The binder covers a largely helical patch on a DOD-type homing endonuclease domain-containing protein from unclassified Chloroflexota. The middle of the patch is hydrophobic and rich in leucine, with acidic residues at one edge and an arginine at another. All structures and binding effects described here are computed rather than measured.

Target: MGRGWAKGRTAATDPRIARAAAGHRGKTYARRTPRERCRWPVAGSTTLPLRWSNEMAYVVGLTATDGCLVSGRRAINFKSGDRQLVETYLALLGRTNRIKLQRTRTGGSAYFTQFHDSALYEWFRSVGLTPRKSLTLGAISVPDEFLLALVRGLLDGDGSVINKTYRADTGRRDDYYWEYLITSFNSGSRAHLDWLSGRLFNLLGLKSAVSELTTTRPRRHPYFGLRFGKRASLVLLPLLYSTGAPCLERKRAVWYAYAAKHGLSVG

Starting minibinder, 72 residues: QYSPLAKQFLDVLDLLAKNAKKLGLDKEFSPSLKKIVDRFIENLKKKDPGSEEVVAEIEKRFKAFEEAIKKQ

This is the structural model for those sequences.
């Protein structure tokens, strides 16, 4: 895994390096076109710089949850039920790849894109993303400066913003309602959620424990959650969904609706 | 100029102070928020010894939040 890693992946995608003609040739000469004469990656490549930024951290968070580093092909697959999220993923990368639709017999939809990008693939591996990460993902090497953007990607990919009102079990009086505001992160990897919990505690002092989730369906592997209640969410959600930040609008809308219900001006 | 993270944190403190009444935030929320503020400040000081100016602004906005809670 890490044997091929080098910080020099940026060199392969760095604008200063080269622009290479596509690998066409006459029998002897086109094969020898020097890479030095091409200063840019081939058209259709990622234009987002391969370094930490808020944009890249959000992309990493999305890739960690809804992406796949396709083993043996140096390809990235990104799949979501939310078309807007796939569009945002590609736009942040500066790519124009096609988004494909897969429908299920139950009427559900999954949107996906897949593309080859060796430099991006290796850069993702260098920061902690691995093939087959659903059960084995651990820490991601994100600087504190960009942590919140990565956390937004984790929330938008596999998390939930939950605003629910419960009626008290008496059933007789409506004035026994309880309102919850919950920010939840889910993963098949406990180690990953433990890392996330530690990073949020270290940055913001937010305390919560990773717990195993009870599911209504049989699962081959345990599934875990990291949940924050109202007090933590009132700090965390406005930090994650700051004005102008790329996000999954459907999840941000839950926070905005909560805010509007309570007379807050957000966004 | 403050870092983007520090600016976001300042904006959240301002949001909470301006809306404490509307959110129904009570005196028990104040100690919870103080723990968060103190942790964020501690982290800033460890990573940036020149953070005195932004720390002072964070403390000012937390004080404004405490004043908003008292006026309820």

The binder's first helix lays L5, F9, V12 and L15 across target residues including L148, L204, P238 and L239. Its second helix runs from F29, against the target's R231, to K47, beside the target's D144. Every residue numbered above 72 belongs to the target. Each variant is built on, and compared with, the best design so far, called the reference.

## Variant 1: N19→Q/R39→N

Carrying N19→Q/R39→N, the binder is predicted to bind far more weakly than the reference. N19 originally rests against L264, while R39 lies along F201, N202, L204 and G205. Asparagine may be too short to cover that stretch, but the variant cannot be placed reliably, so its contacts are unknown.

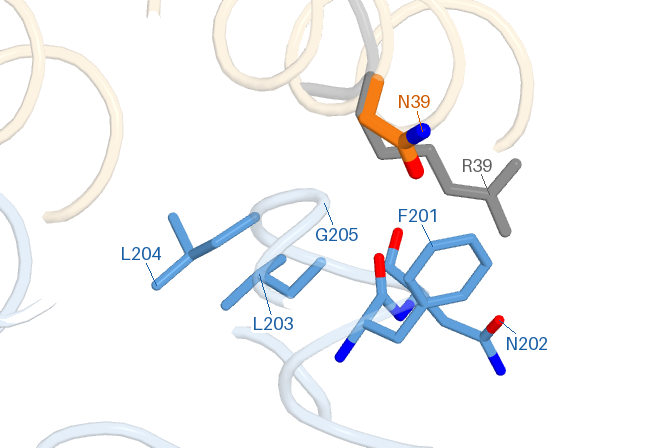
R39→N near target residues F201 to G205, with the old side chain in gray, the new one in orange and the target's residues in blue. Only one of the repeated predictions is pictured each time, with dashes for its possible hydrogen bonds; the text goes by what most predictions agree on, which may be fewer bonds.

## Variant 2: E28→V/F29→Q

The prediction for E28→V/F29→Q is strongly affinity-reducing. Position 28 only grazes R231 before and after. Glutamine at 29 still meets R231, but V12 loses V235. An aromatic ring may suit arginine's flat head and hydrocarbon stem better than an amide does.

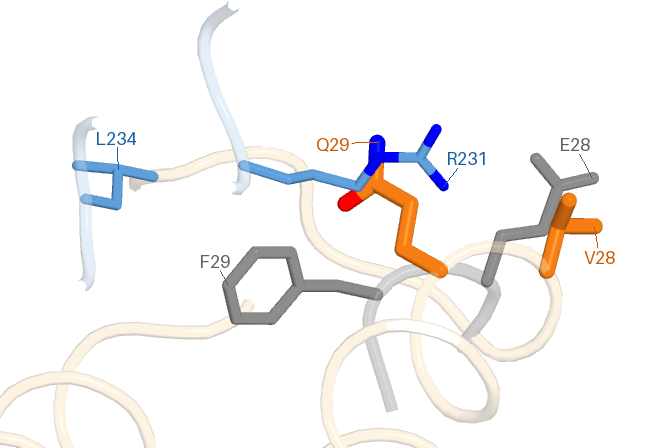
E28→V and F29→Q beside the target's R231 and L234.

## Variant 3: F29→N/K47→R

With F29→N/K47→R, predicted affinity falls sharply. Asparagine stays against R231, though with less surface to offer. Arginine at 47 preserves the positive charge but loses lysine's salt bridge to D144 and merely brushes E145. Either change could be costly.

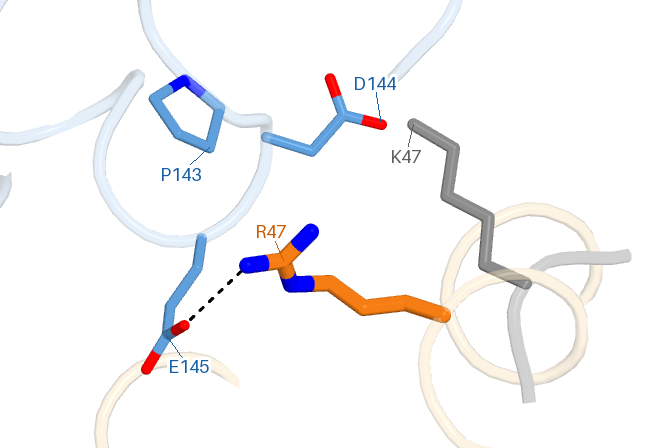
K47→R beside the target's P143, D144 and E145.

## Variant 4: E28→S/K47→Q

The modelling estimates that E28→S/K47→Q boosts binding. Where glutamate hardly touched R231, serine hydrogen-bonds to it through both backbone and side chain. Glutamine trades the D144 salt bridge for a hydrogen bond, and L23 loses H262. Neutral polar groups may fit these charged edges well, though neither mutation is tested alone. Both carry forward into the new reference.

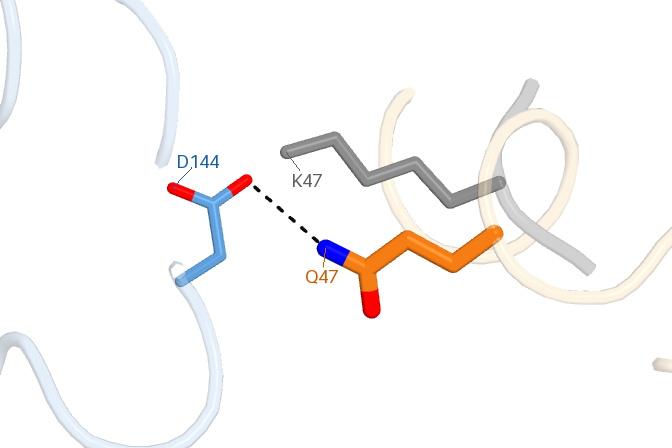
K47→Q beside the target's D144.

## Variant 5: L5→F/L16→K

L5→F/L16→K is expected to make the binder far less potent at binding. In the reference, L5 sits against L148, and L16 skims L234 and V235. The variant has no dependable placement. Extra bulk at 5 or a charge near those hydrophobic residues could be responsible.

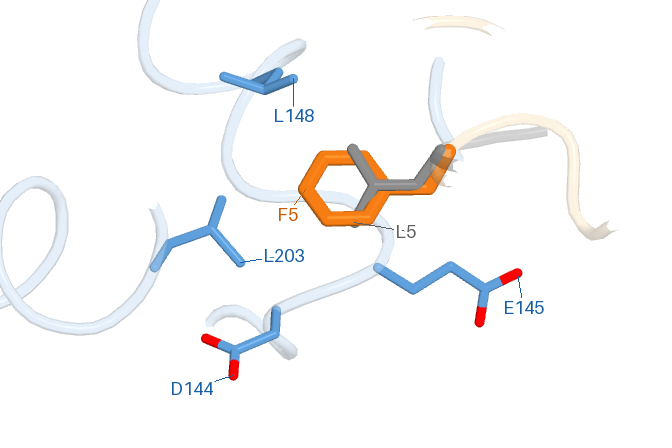
L5→F, laid onto the earlier design's pose, near the target's D144, E145, L148 and L203.

## Variant 6: F29→Y/I36→L

The F29→Y/I36→L change is predicted to hurt binding badly. Tyrosine keeps the R231 contact and adds a hydrogen bond to its backbone. Leucine, like isoleucine, touches L204, L206 and V235. The contacts do not explain the loss from these conservative swaps.

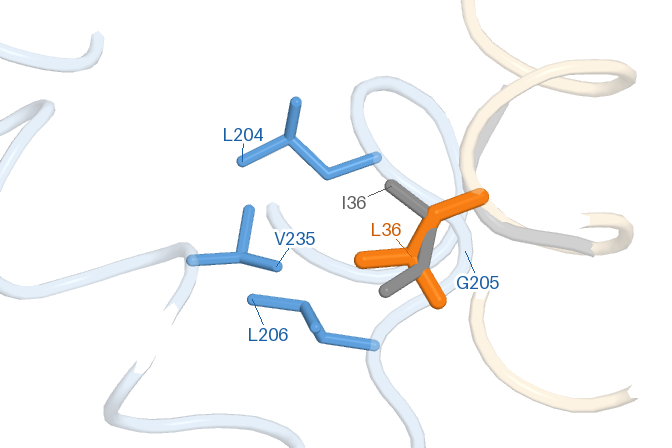
I36→L among the target's L204, G205, L206 and V235.

## Variant 7: F29→Q/R39→M

Carrying F29→Q/R39→M, the binder forms a much weaker modelled interaction. The second helix gives up both its ring against R231 and its arginine along F201, N202, L204 and G205. That may loosen two footholds at once, although the new arrangement is too uncertain to interpret.

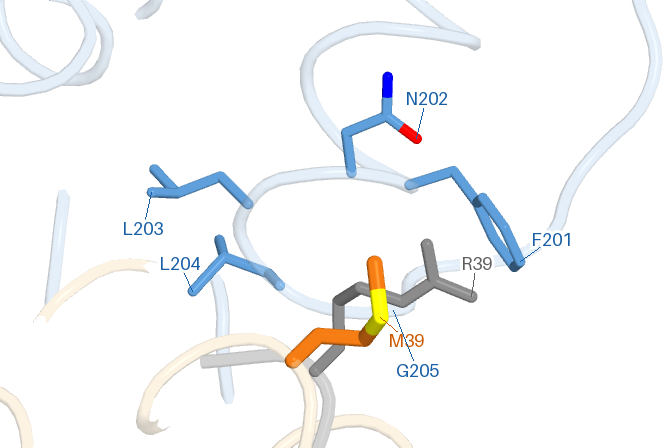
R39→M near target residues F201 to G205.

## Variant 8: F9→E/R39→I

F9→E/R39→I is computed to be strongly affinity-reducing. F9 lies against L204, whereas glutamate finds no lasting partner, plausibly because a charge suits that hydrophobic spot poorly. The binder also docks differently, with I39 meeting D144, E145 and L203 instead of arginine's former partners.

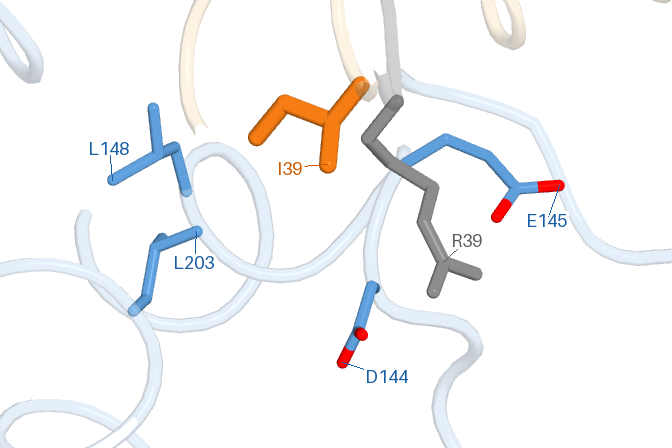
R39→I near the target's D144, E145, L148 and L203, with the old binder laid onto the new pose.

## Variant 9: Q8→M/R39→T

With Q8→M/R39→T, predicted affinity falls. Methionine touches L239 and S242 but cannot donate glutamine's hydrogen bond to the L239 backbone. The shorter threonine keeps L204 and G205 while losing F201 and N202. K22 also loses G263, and a new contact between K35 and F201 apparently fails to compensate.

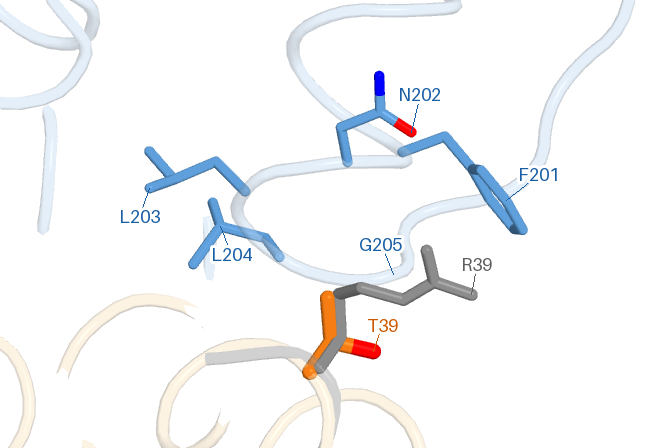
R39→T beside target residues F201 to G205.

## Variant 10: L15→I/R39→W

The modelling estimates that L15→I/R39→W greatly diminishes binding. L15 normally nestles against P238, L264 and V266. Isoleucine branches closer to the backbone, and rigid tryptophan may not follow arginine's path along the target. These remain guesses, since no trustworthy bound structure emerges.

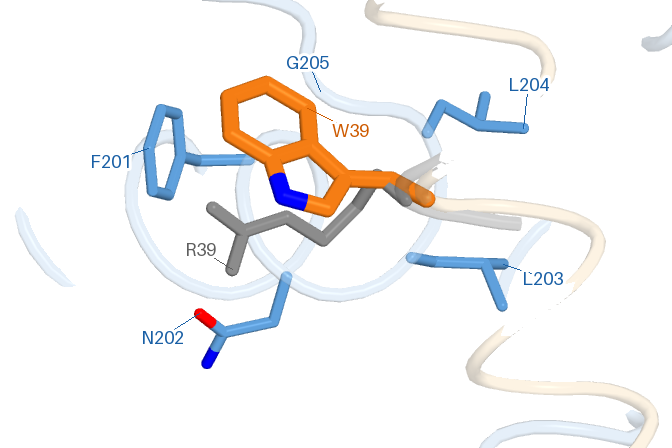
R39→W near target residues F201 to G205.

## Variant 11: L5→P/Q8→L

L5→P/Q8→L is expected to leave a much less potent binder. Proline loses L148 and may disturb the first helix, while leucine replaces the L239 hydrogen bond with packing against S242. Elsewhere, L23 gains Y258 and H262 and D26 forms a salt bridge with R231, but L15 loses L264 and S28 loses its backbone bond to R231.

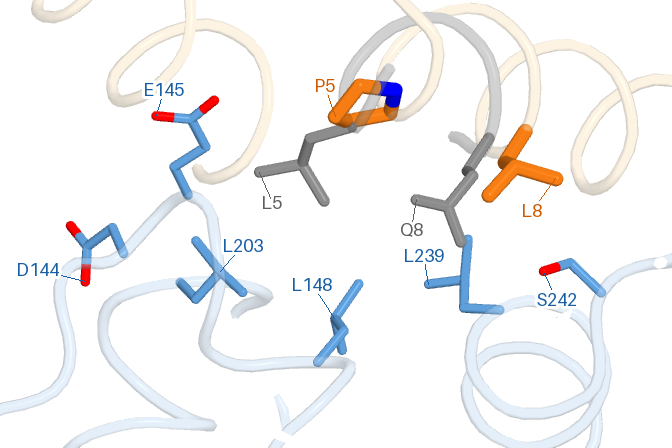
L5→P and Q8→L with target residues including L148, L203, L239 and S242.

## Variant 12: Q8→I/F29→W

The Q8→I/F29→W change hurts predicted binding severely. Isoleucine touches L239 and S242 without the hydrogen bond, and tryptophan reaches L234 as well as R231. Meanwhile V12, L15 and K22 lose contacts with V235, L264 and H262 respectively, suggesting that the first helix sits less snugly.

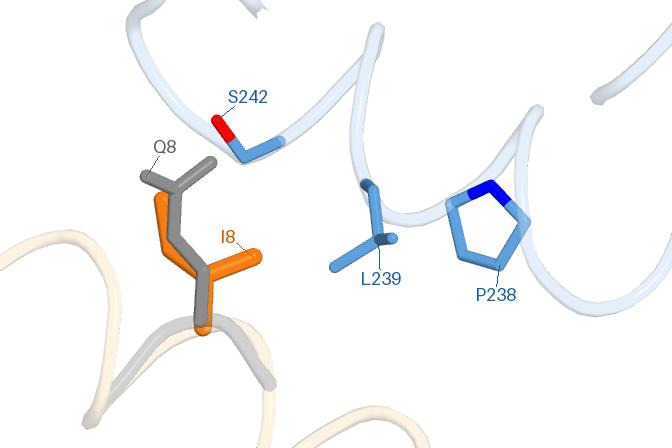
Q8→I beside the target's P238, L239 and S242.

## Variant 13: R39→M/Q47→K

Carrying R39→M/Q47→K, the binder is predicted to hold the target far more weakly. Methionine covers the same residues as arginine, lysine touches D144 without glutamine's hydrogen bond, and L15 loses L264. Packing alone may be insufficient along this part of the second helix.

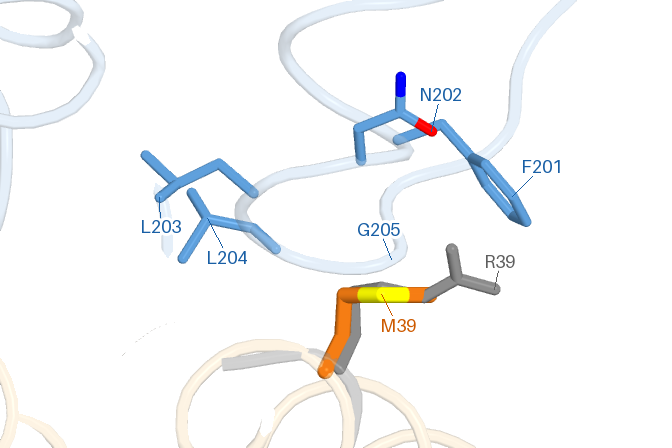
R39→M against target residues F201 to G205.

## Variant 14: Q8→H/F40→Q

The computed effect of Q8→H/F40→Q is strongly affinity-reducing. Histidine meets S242 but drops the L239 hydrogen bond. Position 40 only brushes L203 and L204 either way, so phenylalanine may mainly support the binder's own core. The first helix's contacts shift: L5 swaps L148 for L203, F9 loses L204, L15 loses P238, and L23 gains Y258 and H262.

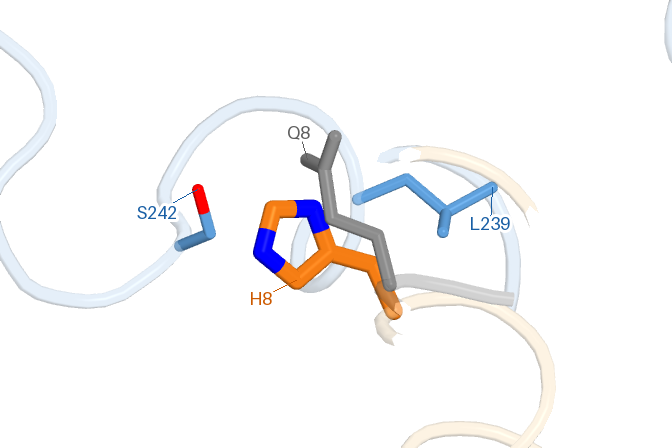
Q8→H beside the target's L239 and S242.

## Variant 15: L5→A/Q47→K

With L5→A/Q47→K, modelled affinity drops steeply. Alanine seems too short to reach L148, and lysine exchanges the D144 hydrogen bond for a glancing touch on E145. R39 gains a bond to the F201 backbone, but Q8's bond to L239 and S28's backbone bond to R231 disappear.

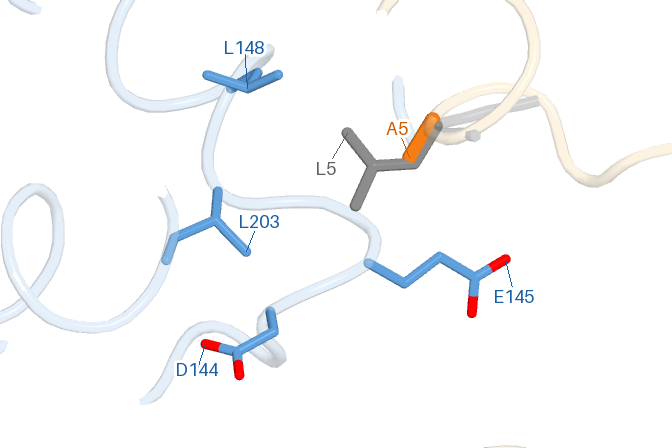
L5→A near the target's D144, E145, L148 and L203.

## Variant 16: F29→Q/N43→F

The modelling estimates that F29→Q/N43→F diminishes binding greatly. N43 hydrogen-bonds to the backbone of N202 and L203, whereas phenylalanine can only lean against D144 and L203, possibly leaving polar groups unsatisfied. Q29 still meets R231, but V12 loses V235, L15 loses L264, and S28's backbone bond goes too.

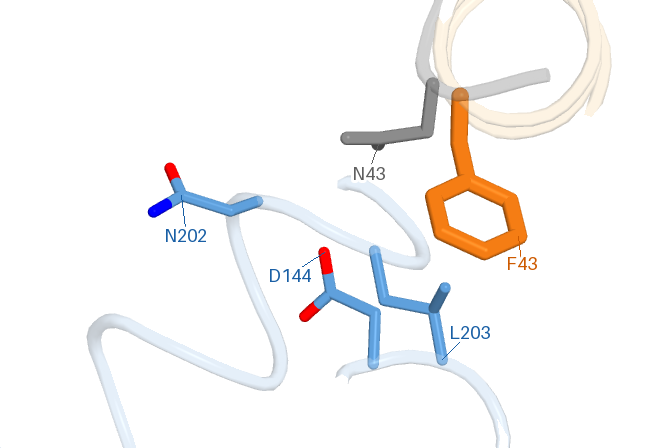
N43→F beside the target's D144, N202 and L203.

## Variant 17: L25→P/S32→E

L25→P/S32→E is expected to make the binder more potent at binding. Proline gives up a faint L234 contact, and position 32 only grazes R231 before and after. L15 and N19 gain contacts with S265, while V12 loses V235, L15 loses L264, and K22 loses its bond to H262. Proline may stiffen the binder's loop, and glutamate may attract R231 from a distance, but the contacts establish neither. Both mutations join the reference.

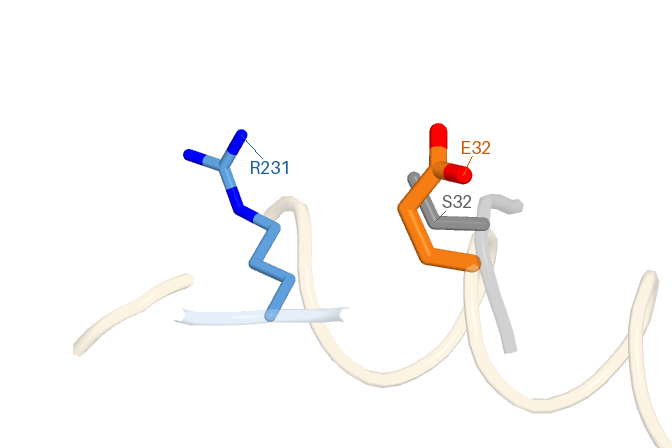
S32→E near the target's R231.

## Variant 18: R39→N/Q47→L

The R39→N/Q47→L change is predicted to hurt binding greatly. In the reference, R39 hydrogen-bonds to the backbone of F201 and N202 and to the N202 side chain. Asparagine keeps L204 and G205 and bonds to the backbone of N202 and L203, but no longer reaches F201. Leucine touches D144 without a hydrogen bond, probably a poor match for a carboxylate.

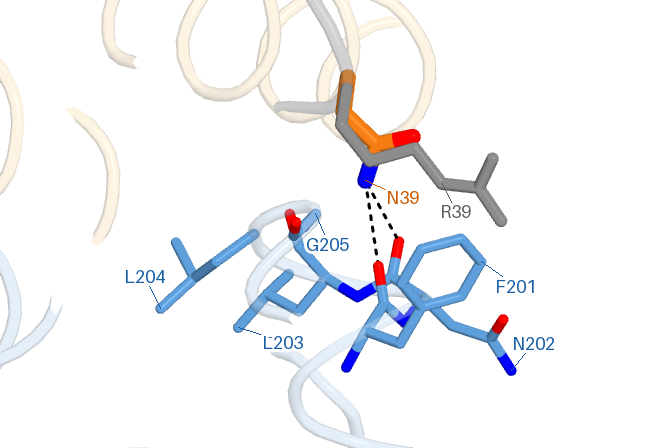
R39→N against target residues F201 to G205.

## The best design

The best design is variant 17, which carries L25→P/E28→S/S32→E/K47→Q and is predicted to bind far better than the start.

Final sequence: QYSPLAKQFLDVLDLLAKNAKKLGPDKSFSPELKKIVDRFIENLKKQDPGSEEVVAEIEKRFKAFEEAIKKQ

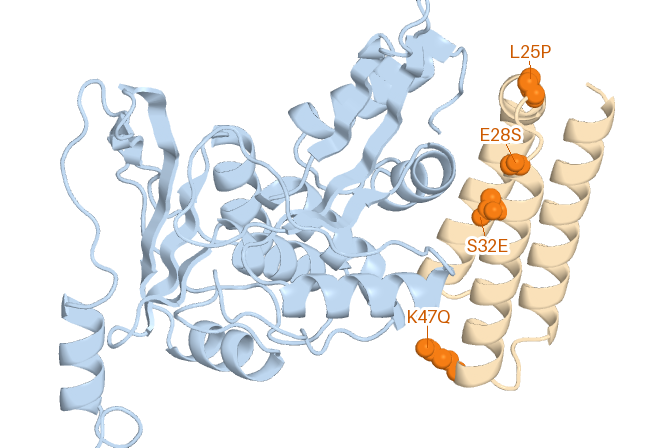
The final complex, with the target in pale blue, the binder in pale orange and side chains that differ from the start as orange spheres.

## What this target wants

The predictions favor a hydrophobic center with polar edges. On the first helix, L5 covers L148, F9 covers L204, and V12 and L15 gather around P238. On the second, I36 meets L204, L206 and V235, while F29 lies against R231, L234 and V235.

Around that center, they favor hydrogen bonding: glutamine at 8 for the L239 backbone, asparagine at 19 for the S265 backbone, a long arginine at 39 for F201 and N202, and amides at 43 and 47 for D144. Near R231, which forms a salt bridge with D26, the preferred combination is proline at 25, serine at 28 and glutamate at 32.

Because the mutations come in pairs, individual blame is uncertain. Still, every variant that replaces L5, Q8, F29 or R39 is predicted to bind worse, even with another aromatic ring at 29. The predictions favor keeping those residues, avoiding charges at 9 and 16, and leaving hydrogen-bonding side chains in place rather than trading them for hydrophobic bulk.